Designing an antibody against a Planctomycetota ferredoxin

The starting design is an antibody Fv that sits across helices and loops of a ferredoxin from Planctomycetota. Its heavy chain (HC) mainly covers an acidic helical surface, while its light chain (LC) meets the adjoining loops. The structures and effects on binding described here are a model's predictions, presumably reasonable but not measured.

Target sequence: MCLLLLSFCGQSVTQAEGQLRAVVDREKCNGCETCVDICPEVFAIEDERAVVKLDPLPARLKDCAVEAAGECMAGAITTVEG

Starting design: VH: QVQLQQSGPELVRPGASVKMSCKASGYTFTSHLMHWVKQRPGQALEWIGMILPRRGRTTLNQKFRGKATLNVDKSSNTAYMQLSSLTSEDSAVYYCARVYPGKFYWGQGTTLTVSS VL: DIQMTQSPASLSASVGETVTITCRASENIFDNLTWYQQKQGKSPQLLVYNANTLAEGVPSRFSGSGSGTQFSLKINSLQPEDFGGYFCQHQFGPPATFGGGTKLEVK

Backbone model:
């Protein structure tokens, strides 16, 4: 039955476009707060380090989260799909 | 493409203040850090500080607190640095820079000469 | 503040030689080290970022290595255009301090 195989194949498209997540490496994070300044709805400071407070990212916040990751001087923030 | 165009050379007397500019183009000015760097002739580069234009949040090297003040005008995509109480030690080339992993853009520099 | 100690301060070499410039950070900066070339009277130009990633358009005779507190820039088979100033900078966090620089001169 080929119909069951089609339902499995559909997942790759949604993963490529649907679910961007922000991840903070707290060991690398120096607490400089640049990410909070750029994208305050996604990032906060907790115990002198950045944390992610929205996961997965709403579509409207994807651009600012990507900008925040790129402006992180310590390289502590990445954005990942899935 | 990304360009950082700095204001022209300045010749000033000790004790005065000076304000220099860095006009940005080719990117979203408000969401990227702008850095300022000092280089005296024949000497190493010194990091002065940075500003995020969206909120005007600044971080200064402690060596430059009370000396340098960073601002932006978001409507003209222009960053400013004011240096106060000038001495001969302030004679240098000053750079603005957008510093981003893999993408580094420097202005052409503003030469400041402090002369009595 | 994180201090960057760069050595040597000056270096004389001939075209075709291989040279190595080093930087030491006073604290762990992971891989957040950048190498610049600066010709006299010009703005710095990016060579290497993240310790070992060559910037676009930089010849493969340049290479960066190291992590943590010890870093090196190696230039294989020096070309005439390679003489000039070299600086490291950490970008781990403010203040983003520079090394003292290396002046590479033709012998």

Residues are numbered sequentially along each chain, rather than by an antibody scheme, and those without HC or LC belong to the target. HC His32 and HC Leu33 in CDR-H1, with HC Tyr100 in CDR-H3, gather around target Glu71. In CDR-H2, HC Leu52 rests on Asp37 and Ile38, HC Arg54 forms a salt bridge with Glu67, and HC Arg57 pairs with Glu33 and Asp37. HC His35 and HC Met50 touch Met73, while the light chain holds Lys28, Asn30 and Ala74.

Step 1. Q: What does HC His32Arg + HC Leu52Phe do to the starting design? A: The pair is predicted to be neutral, so the start remains the running best. Arginine turns the hydrogen bond to target Glu71 into a salt bridge, and phenylalanine covers Asp37 and Ile38 as leucine did. HC Ser31 also comes against Glu67. Both new side chains largely repeat existing jobs, which may explain why little changes.

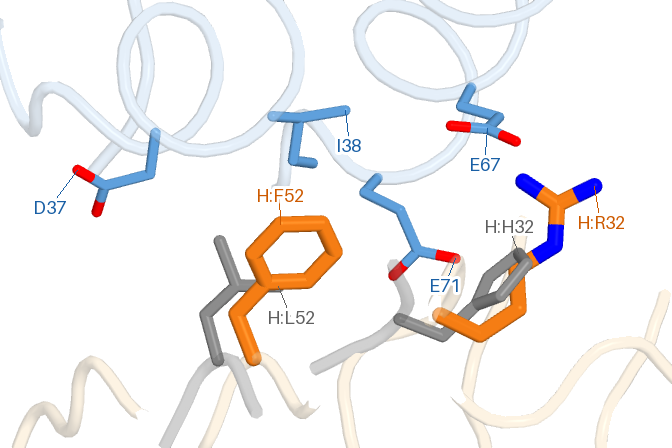
HC His32Arg + HC Leu52Phe beside target Asp37, Ile38, Glu67 and Glu71, with old side chains gray, new ones orange and target residues blue. Dashes in these pictures mark polar contacts in a single prediction; the description keeps to bonds found in a majority of the models.

Step 2. Q: How does LC Phe92Leu, in CDR-L3, compare? A: Computed binding hardly moves, and the mutation is not kept. Leucine still lies against target Lys28 and Ala74 and keeps the backbone hydrogen bond to Asn30. Packing on Asn30 and the backbone bond with Ala74 disappear, while LC Gln91 picks up Met73. An aromatic ring seems optional here.

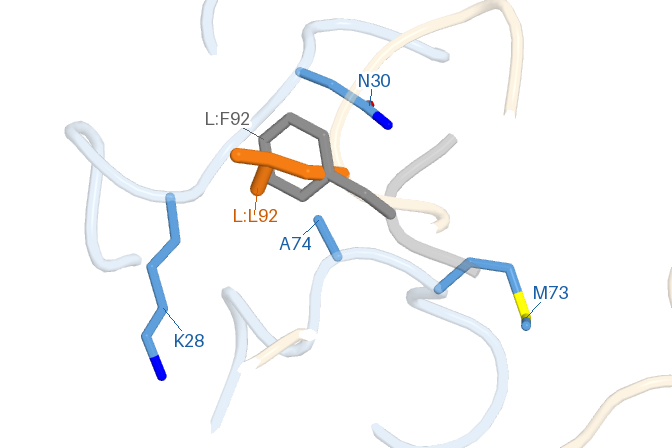
LC Phe92Leu with target Lys28, Asn30, Met73 and Ala74.

Step 3. Q: What happens with HC Leu33Gln? A: It finishes level with the running best in the prediction and is set aside. Glutamine keeps the backbone hydrogen bond to target Glu71 and adds a bond to that residue's backbone, but gives up leucine's packing on Thr34 and Glu71. HC Leu52 shifts from Ile38 to Thr34. The polar gain may roughly offset the lost packing.

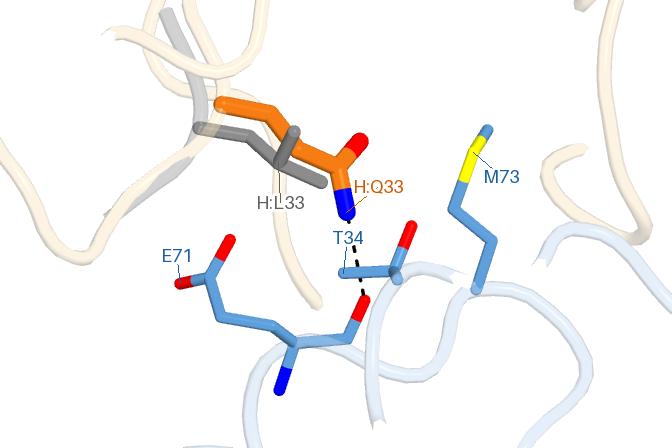
HC Leu33Gln with target Thr34, Glu71 and Met73.

Step 4. Q: What about HC His32Tyr + LC Gly93Val? A: This pair comes out behind in the prediction and is dropped. The histidine was hydrogen-bonded to target Glu71, and the glycine, in CDR-L3, only grazed Asn30 and Met73. The variant cannot be placed reliably on the target, so its contacts are unknown. Both replacements add bulk, but neither can be blamed individually.

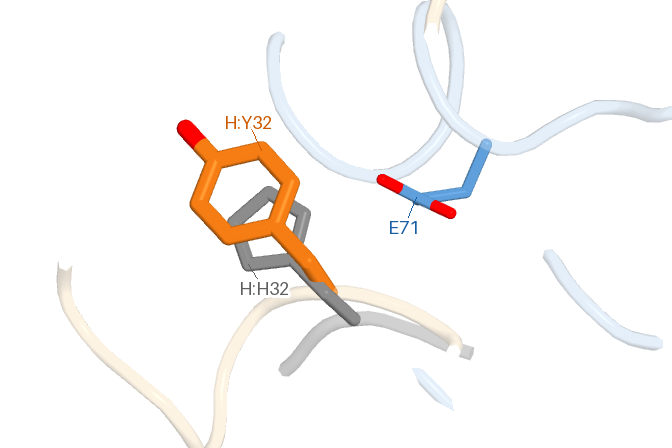
HC His32Tyr with target Glu71.

Step 5. Q: How does the design fare with HC Leu33Asp + LC Phe30Tyr? A: Computed binding goes down sharply, and both mutations are discarded. No trustworthy binding arrangement emerges. In CDR-L1, the mutation merely adds a hydroxyl to a ring that lay on target Lys28, whereas the aspartate puts negative charge where leucine touched Glu71. Repulsion is a plausible cause, though this step cannot separate the two.

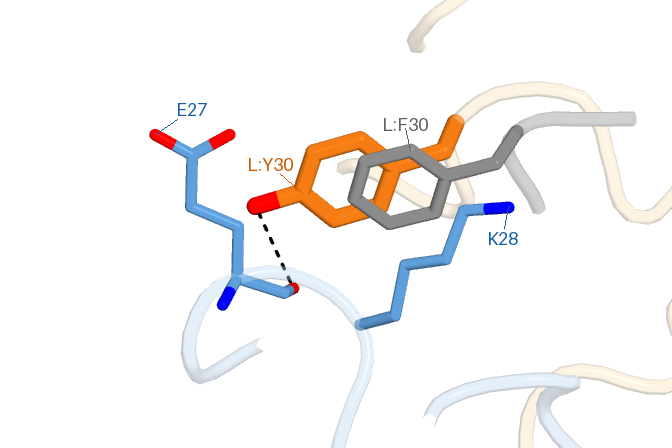
LC Phe30Tyr with target Glu27 and Lys28.

Step 6. Q: What is the effect of LC Pro94Arg? A: It is expected to reduce affinity and is not carried forward. This CDR-L3 proline only brushed target Cys32 and Met73, and the model is unsure where the variant sits. Proline restricts the backbone, so it may be shaping the loop, or arginine may simply be too large for the space.

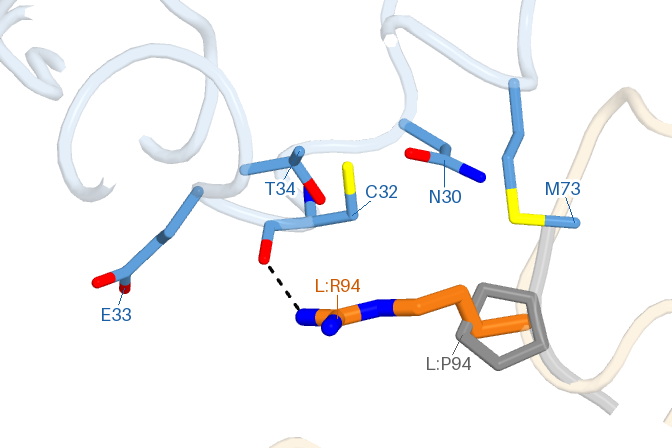
LC Pro94Arg with target Asn30, Cys32, Glu33, Thr34 and Met73.

Step 7. Q: Where does HC Val99Lys + HC Tyr100Trp, in CDR-H3, leave the design? A: It comes out ahead in the prediction and becomes the running best. Tryptophan keeps tyrosine's contacts with target Gly70 and Glu71 and extends to Glu67, while HC Arg54 loses its salt bridge to that glutamate. Lysine, like valine, scarcely reaches Glu71. A broader ring suits the flat patch that a glycine leaves on a helix, and positive charge may suit the acidic surroundings, so either mutation could contribute.

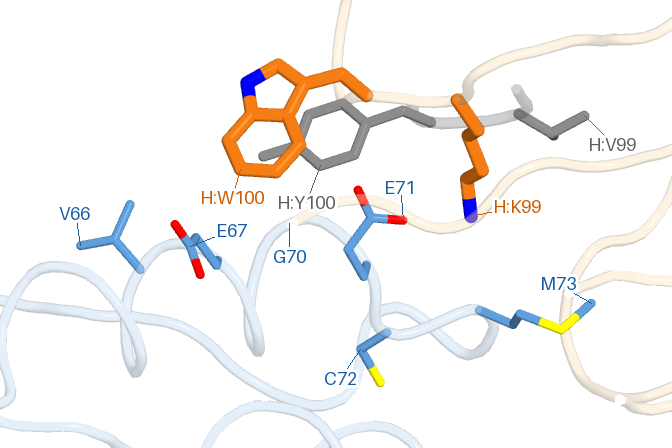
HC Val99Lys + HC Tyr100Trp with target Val66, Glu67, Gly70, Glu71, Cys72 and Met73.

Step 8. Q: What follows from HC Arg55Tyr + HC Trp100Tyr? A: The combination is predicted to be deleterious, so the running best stands. In CDR-H2, tyrosine lies against target Asp37 as arginine did, but without the complementary charge. In CDR-H3, tryptophan's coverage of Glu67, Gly70 and Glu71 dwindles to glancing contact with Val66 and Glu71. Lost charge, lost packing or both could be responsible.

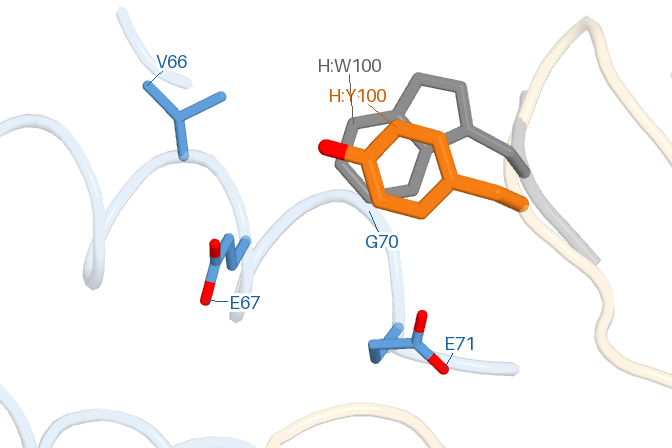
HC Trp100Tyr with target Val66, Glu67, Gly70 and Glu71.

Step 9. Q: What does HC Arg54Thr do? A: It is expected to enhance affinity and joins the running best. The arginine packed against target Ile38 and hydrogen-bonded to its backbone, whereas threonine only skims Asp37. The contacts do not explain the gain. One possibility is that a long, flexible side chain was no longer worth immobilizing once its salt bridge to Glu67 had gone.

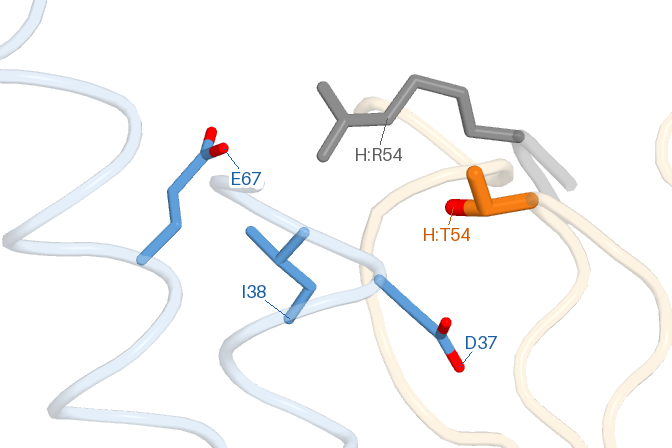
HC Arg54Thr with target Asp37, Ile38 and Glu67.

Step 10. Q: How does HC Pro101Tyr, in CDR-H3, turn out? A: Computed binding goes down, and the proline stays. Proline rested on target Gly70. Tyrosine packs on both Ala69 and Gly70, hydrogen-bonds to the backbone of Val66 and makes a backbone bond with Gly70. Elsewhere, HC Lys99 reaches the backbone of Cys72, HC Arg55 meets Asp37 and LC Phe92 meets Asn30. These additions cannot account for a loss, which may instead reflect proline's role in holding the loop's shape.

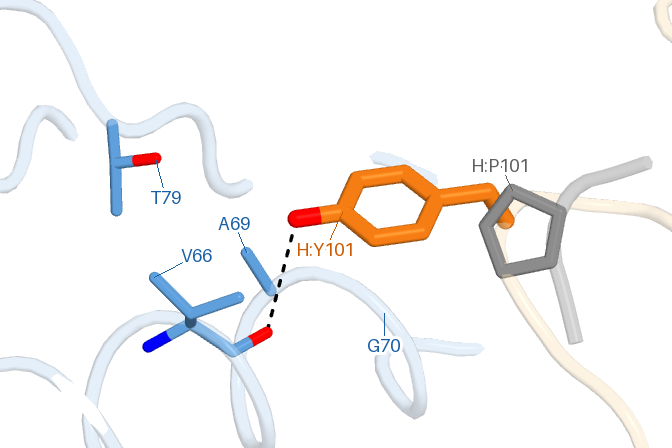
HC Pro101Tyr with target Val66, Ala69, Gly70 and Thr79.

Step 11. Q: What happens with HC Leu33Glu? A: It falls far behind in the prediction and is rejected. Leucine sat against target Thr34 and Glu71, and with glutamate the model finds no dependable placement. Glutamine, similar in shape but uncharged, was tolerated in step 3, which points to negative charge beside Glu71 as the problem. The aspartate result in step 5 fits that reading.

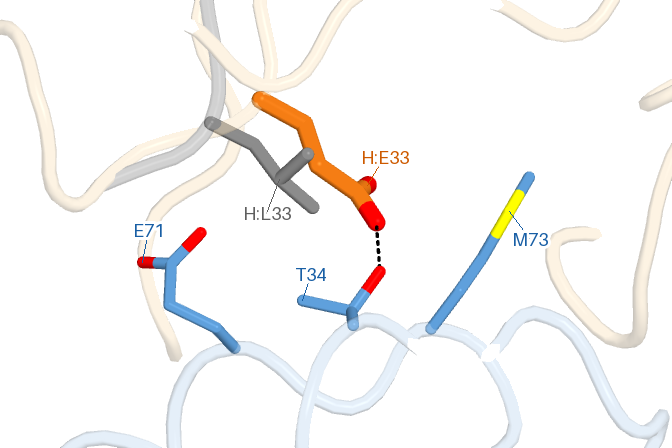
HC Leu33Glu with target Thr34, Glu71 and Met73.

Step 12. Q: What about HC Ser31Lys + HC Leu33Lys, both in CDR-H1? A: Together they are expected to reduce affinity, and neither is kept. HC Lys31 forms a salt bridge with target Glu67, which serine hardly reached. HC Lys33 preserves leucine's contacts with Thr34 and Glu71 and adds a hydrogen bond to the Glu71 backbone. The contacts leave the decline unexplained, though stripping water from charged groups can cost more than their new bonds repay.

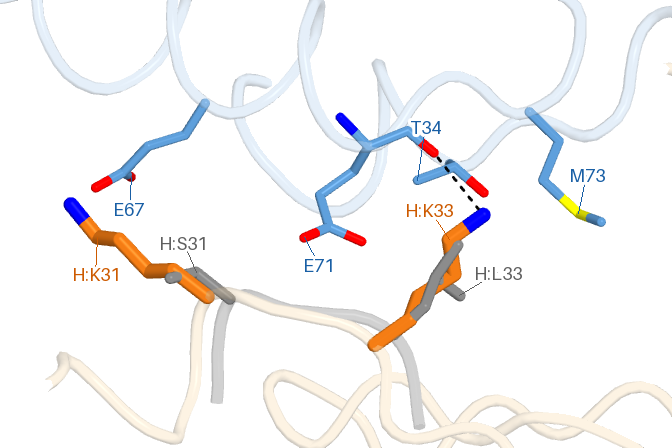
HC Ser31Lys + HC Leu33Lys with target Thr34, Glu67, Glu71 and Met73.

Step 13. Q: What is the effect of HC Leu52Gly? A: It is predicted to be strongly deleterious, and leucine is retained. The side chain that covered target Asp37 and Ile38 is gone, and the variant has no convincing position on the target. Glycine probably leaves a gap and may loosen CDR-H2. Since phenylalanine was tolerated in step 1, the position appears to need hydrophobic bulk.

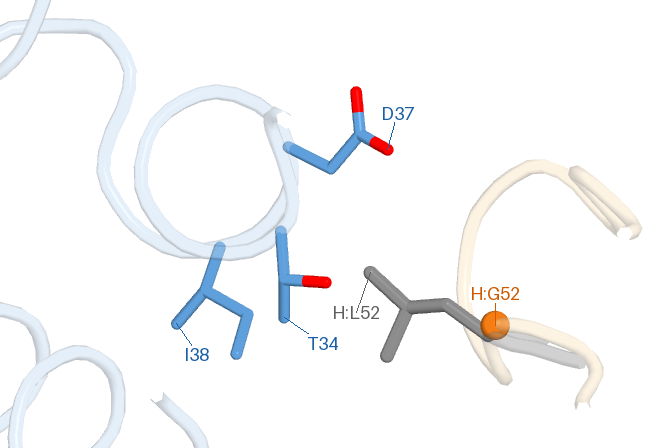
HC Leu52Gly, with the variant laid onto the earlier design's pose, beside target Thr34, Asp37 and Ile38.

Step 14. Q: How does LC Gly93Pro compare? A: Predicted affinity is about the same, so the running best is unchanged. Glycine grazed target Asn30 and Met73, and proline makes no lasting contact. HC Leu33 trades Thr34 for Met73, and LC Phe92 gains packing on Asn30 and Met73. Meanwhile, HC Arg57 stops packing on Asp37 and LC Asn32 loses its hydrogen bond to the Ala74 backbone. These shifts seem to cancel.

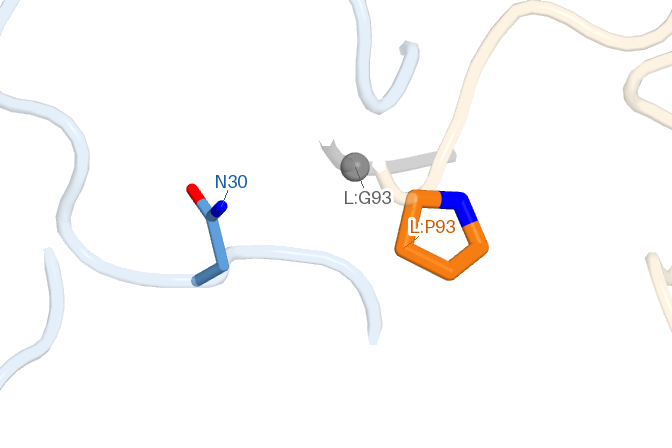
LC Gly93Pro with target Asn30.

Step 15. Q: What does HC Ser31Thr + LC Phe92Gln do? A: Computed binding goes up, making this the new running best. Threonine hydrogen-bonds to target Glu67, where serine made only faint contact. Glutamine exchanges phenylalanine's packing on Lys28 and Ala74 for a hydrogen bond to the Lys28 backbone, and keeps the backbone bond to Asn30. HC Leu33 no longer packs on Glu71. Uncharged polar groups plausibly suit both the carboxylate and the loop backbone, but the credit belongs to the pair.

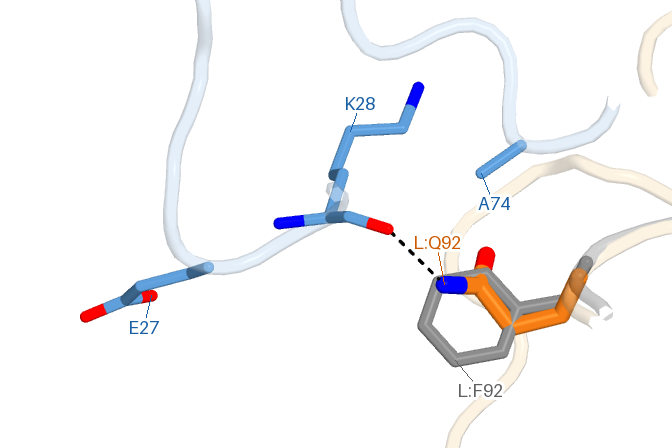
LC Phe92Gln with target Glu27, Lys28 and Ala74.

Step 16. Q: How does the design fare with HC Trp100Tyr + HC Pro101Tyr? A: It comes out behind in the prediction, and both mutations are dropped. HC Tyr100 holds target Gly70 and Glu71 but loses Glu67. HC Tyr101 again engages Val66, Ala69 and Gly70, while HC Lys99 bonds to the backbones of Cys72 and Met73 and HC Arg55 packs on Asp37. Replacing the proline alone was unfavorable in step 10, so the smaller ring at HC position 100 need not be the cause.

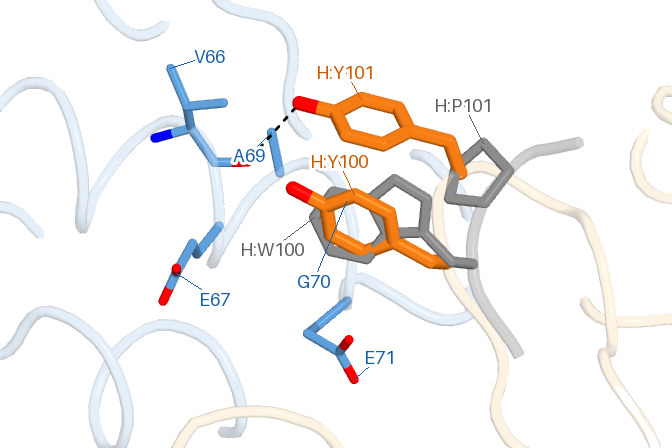
HC Trp100Tyr + HC Pro101Tyr with target Val66, Glu67, Ala69, Gly70 and Glu71.

Step 17. Q: What happens with LC Gln92Phe + LC Gly93Gln? A: The pair is predicted to be neutral and is not adopted. Phenylalanine regains packing on target Lys28 and Ala74 in place of the hydrogen bonds to Lys28 and Asn30, and LC Gln93 only brushes Asn30. LC Asp31 loses its salt bridge to Lys28, and LC Asn32 its bond to the Ala74 backbone. That these losses cost so little suggests this edge can be satisfied in different ways.

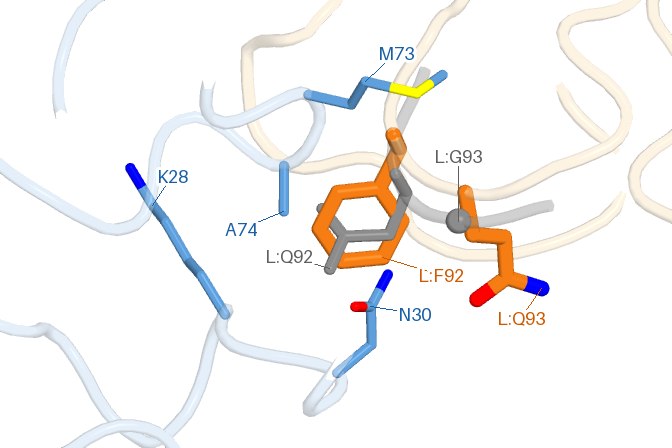
LC Gln92Phe + LC Gly93Gln with target Lys28, Asn30, Met73 and Ala74.

The best design overall is that of step 15, carrying HC Ser31Thr + HC Arg54Thr + HC Val99Lys + HC Tyr100Trp + LC Phe92Gln. It comes out far ahead of the start in the prediction, although its modelled interface is only moderately confident.

Final design: VH: QVQLQQSGPELVRPGASVKMSCKASGYTFTTHLMHWVKQRPGQALEWIGMILPTRGRTTLNQKFRGKATLNVDKSSNTAYMQLSSLTSEDSAVYYCARKWPGKFYWGQGTTLTVSS VL: DIQMTQSPASLSASVGETVTITCRASENIFDNLTWYQQKQGKSPQLLVYNANTLAEGVPSRFSGSGSGTQFSLKINSLQPEDFGGYFCQHQQGPPATFGGGTKLEVK

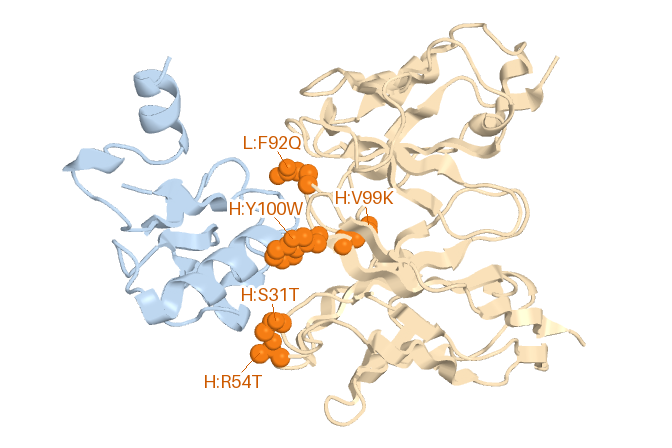
The whole final complex, with the target pale blue, the binder pale orange and the side chains that differ from the start shown as orange spheres.

What does this target want from a binder? Along the helix bearing Glu67, Gly70 and Glu71, the predictions favor a broad aromatic ring at HC position 100, introduced together with HC Lys99 and followed by proline at HC position 101. HC Thr31 and HC His32 supply hydrogen bonds to the glutamates, and HC position 33 does best uncharged, as leucine or glutamine. On the other helix, the predictions favor hydrophobic bulk at HC position 52 over Asp37 and Ile38, with a small threonine at HC position 54. HC Arg55 and HC Arg57 form salt bridges with Asp37, the latter also with Glu33, while HC Met50 covers Met73.

At the target's loops, LC Phe30 and LC Asp31 hold Lys28, LC Asn32 bonds to the backbone of Met73 and Ala74, and LC position 92 accepts either polar or hydrophobic side chains. Above all, the predictions argue against an acidic residue at HC position 33 or removing the side chain at HC position 52. They also disfavor large replacements for HC Pro101 and LC Pro94, and they give no reason to assume that extra positive charge or extra contacts will improve a design.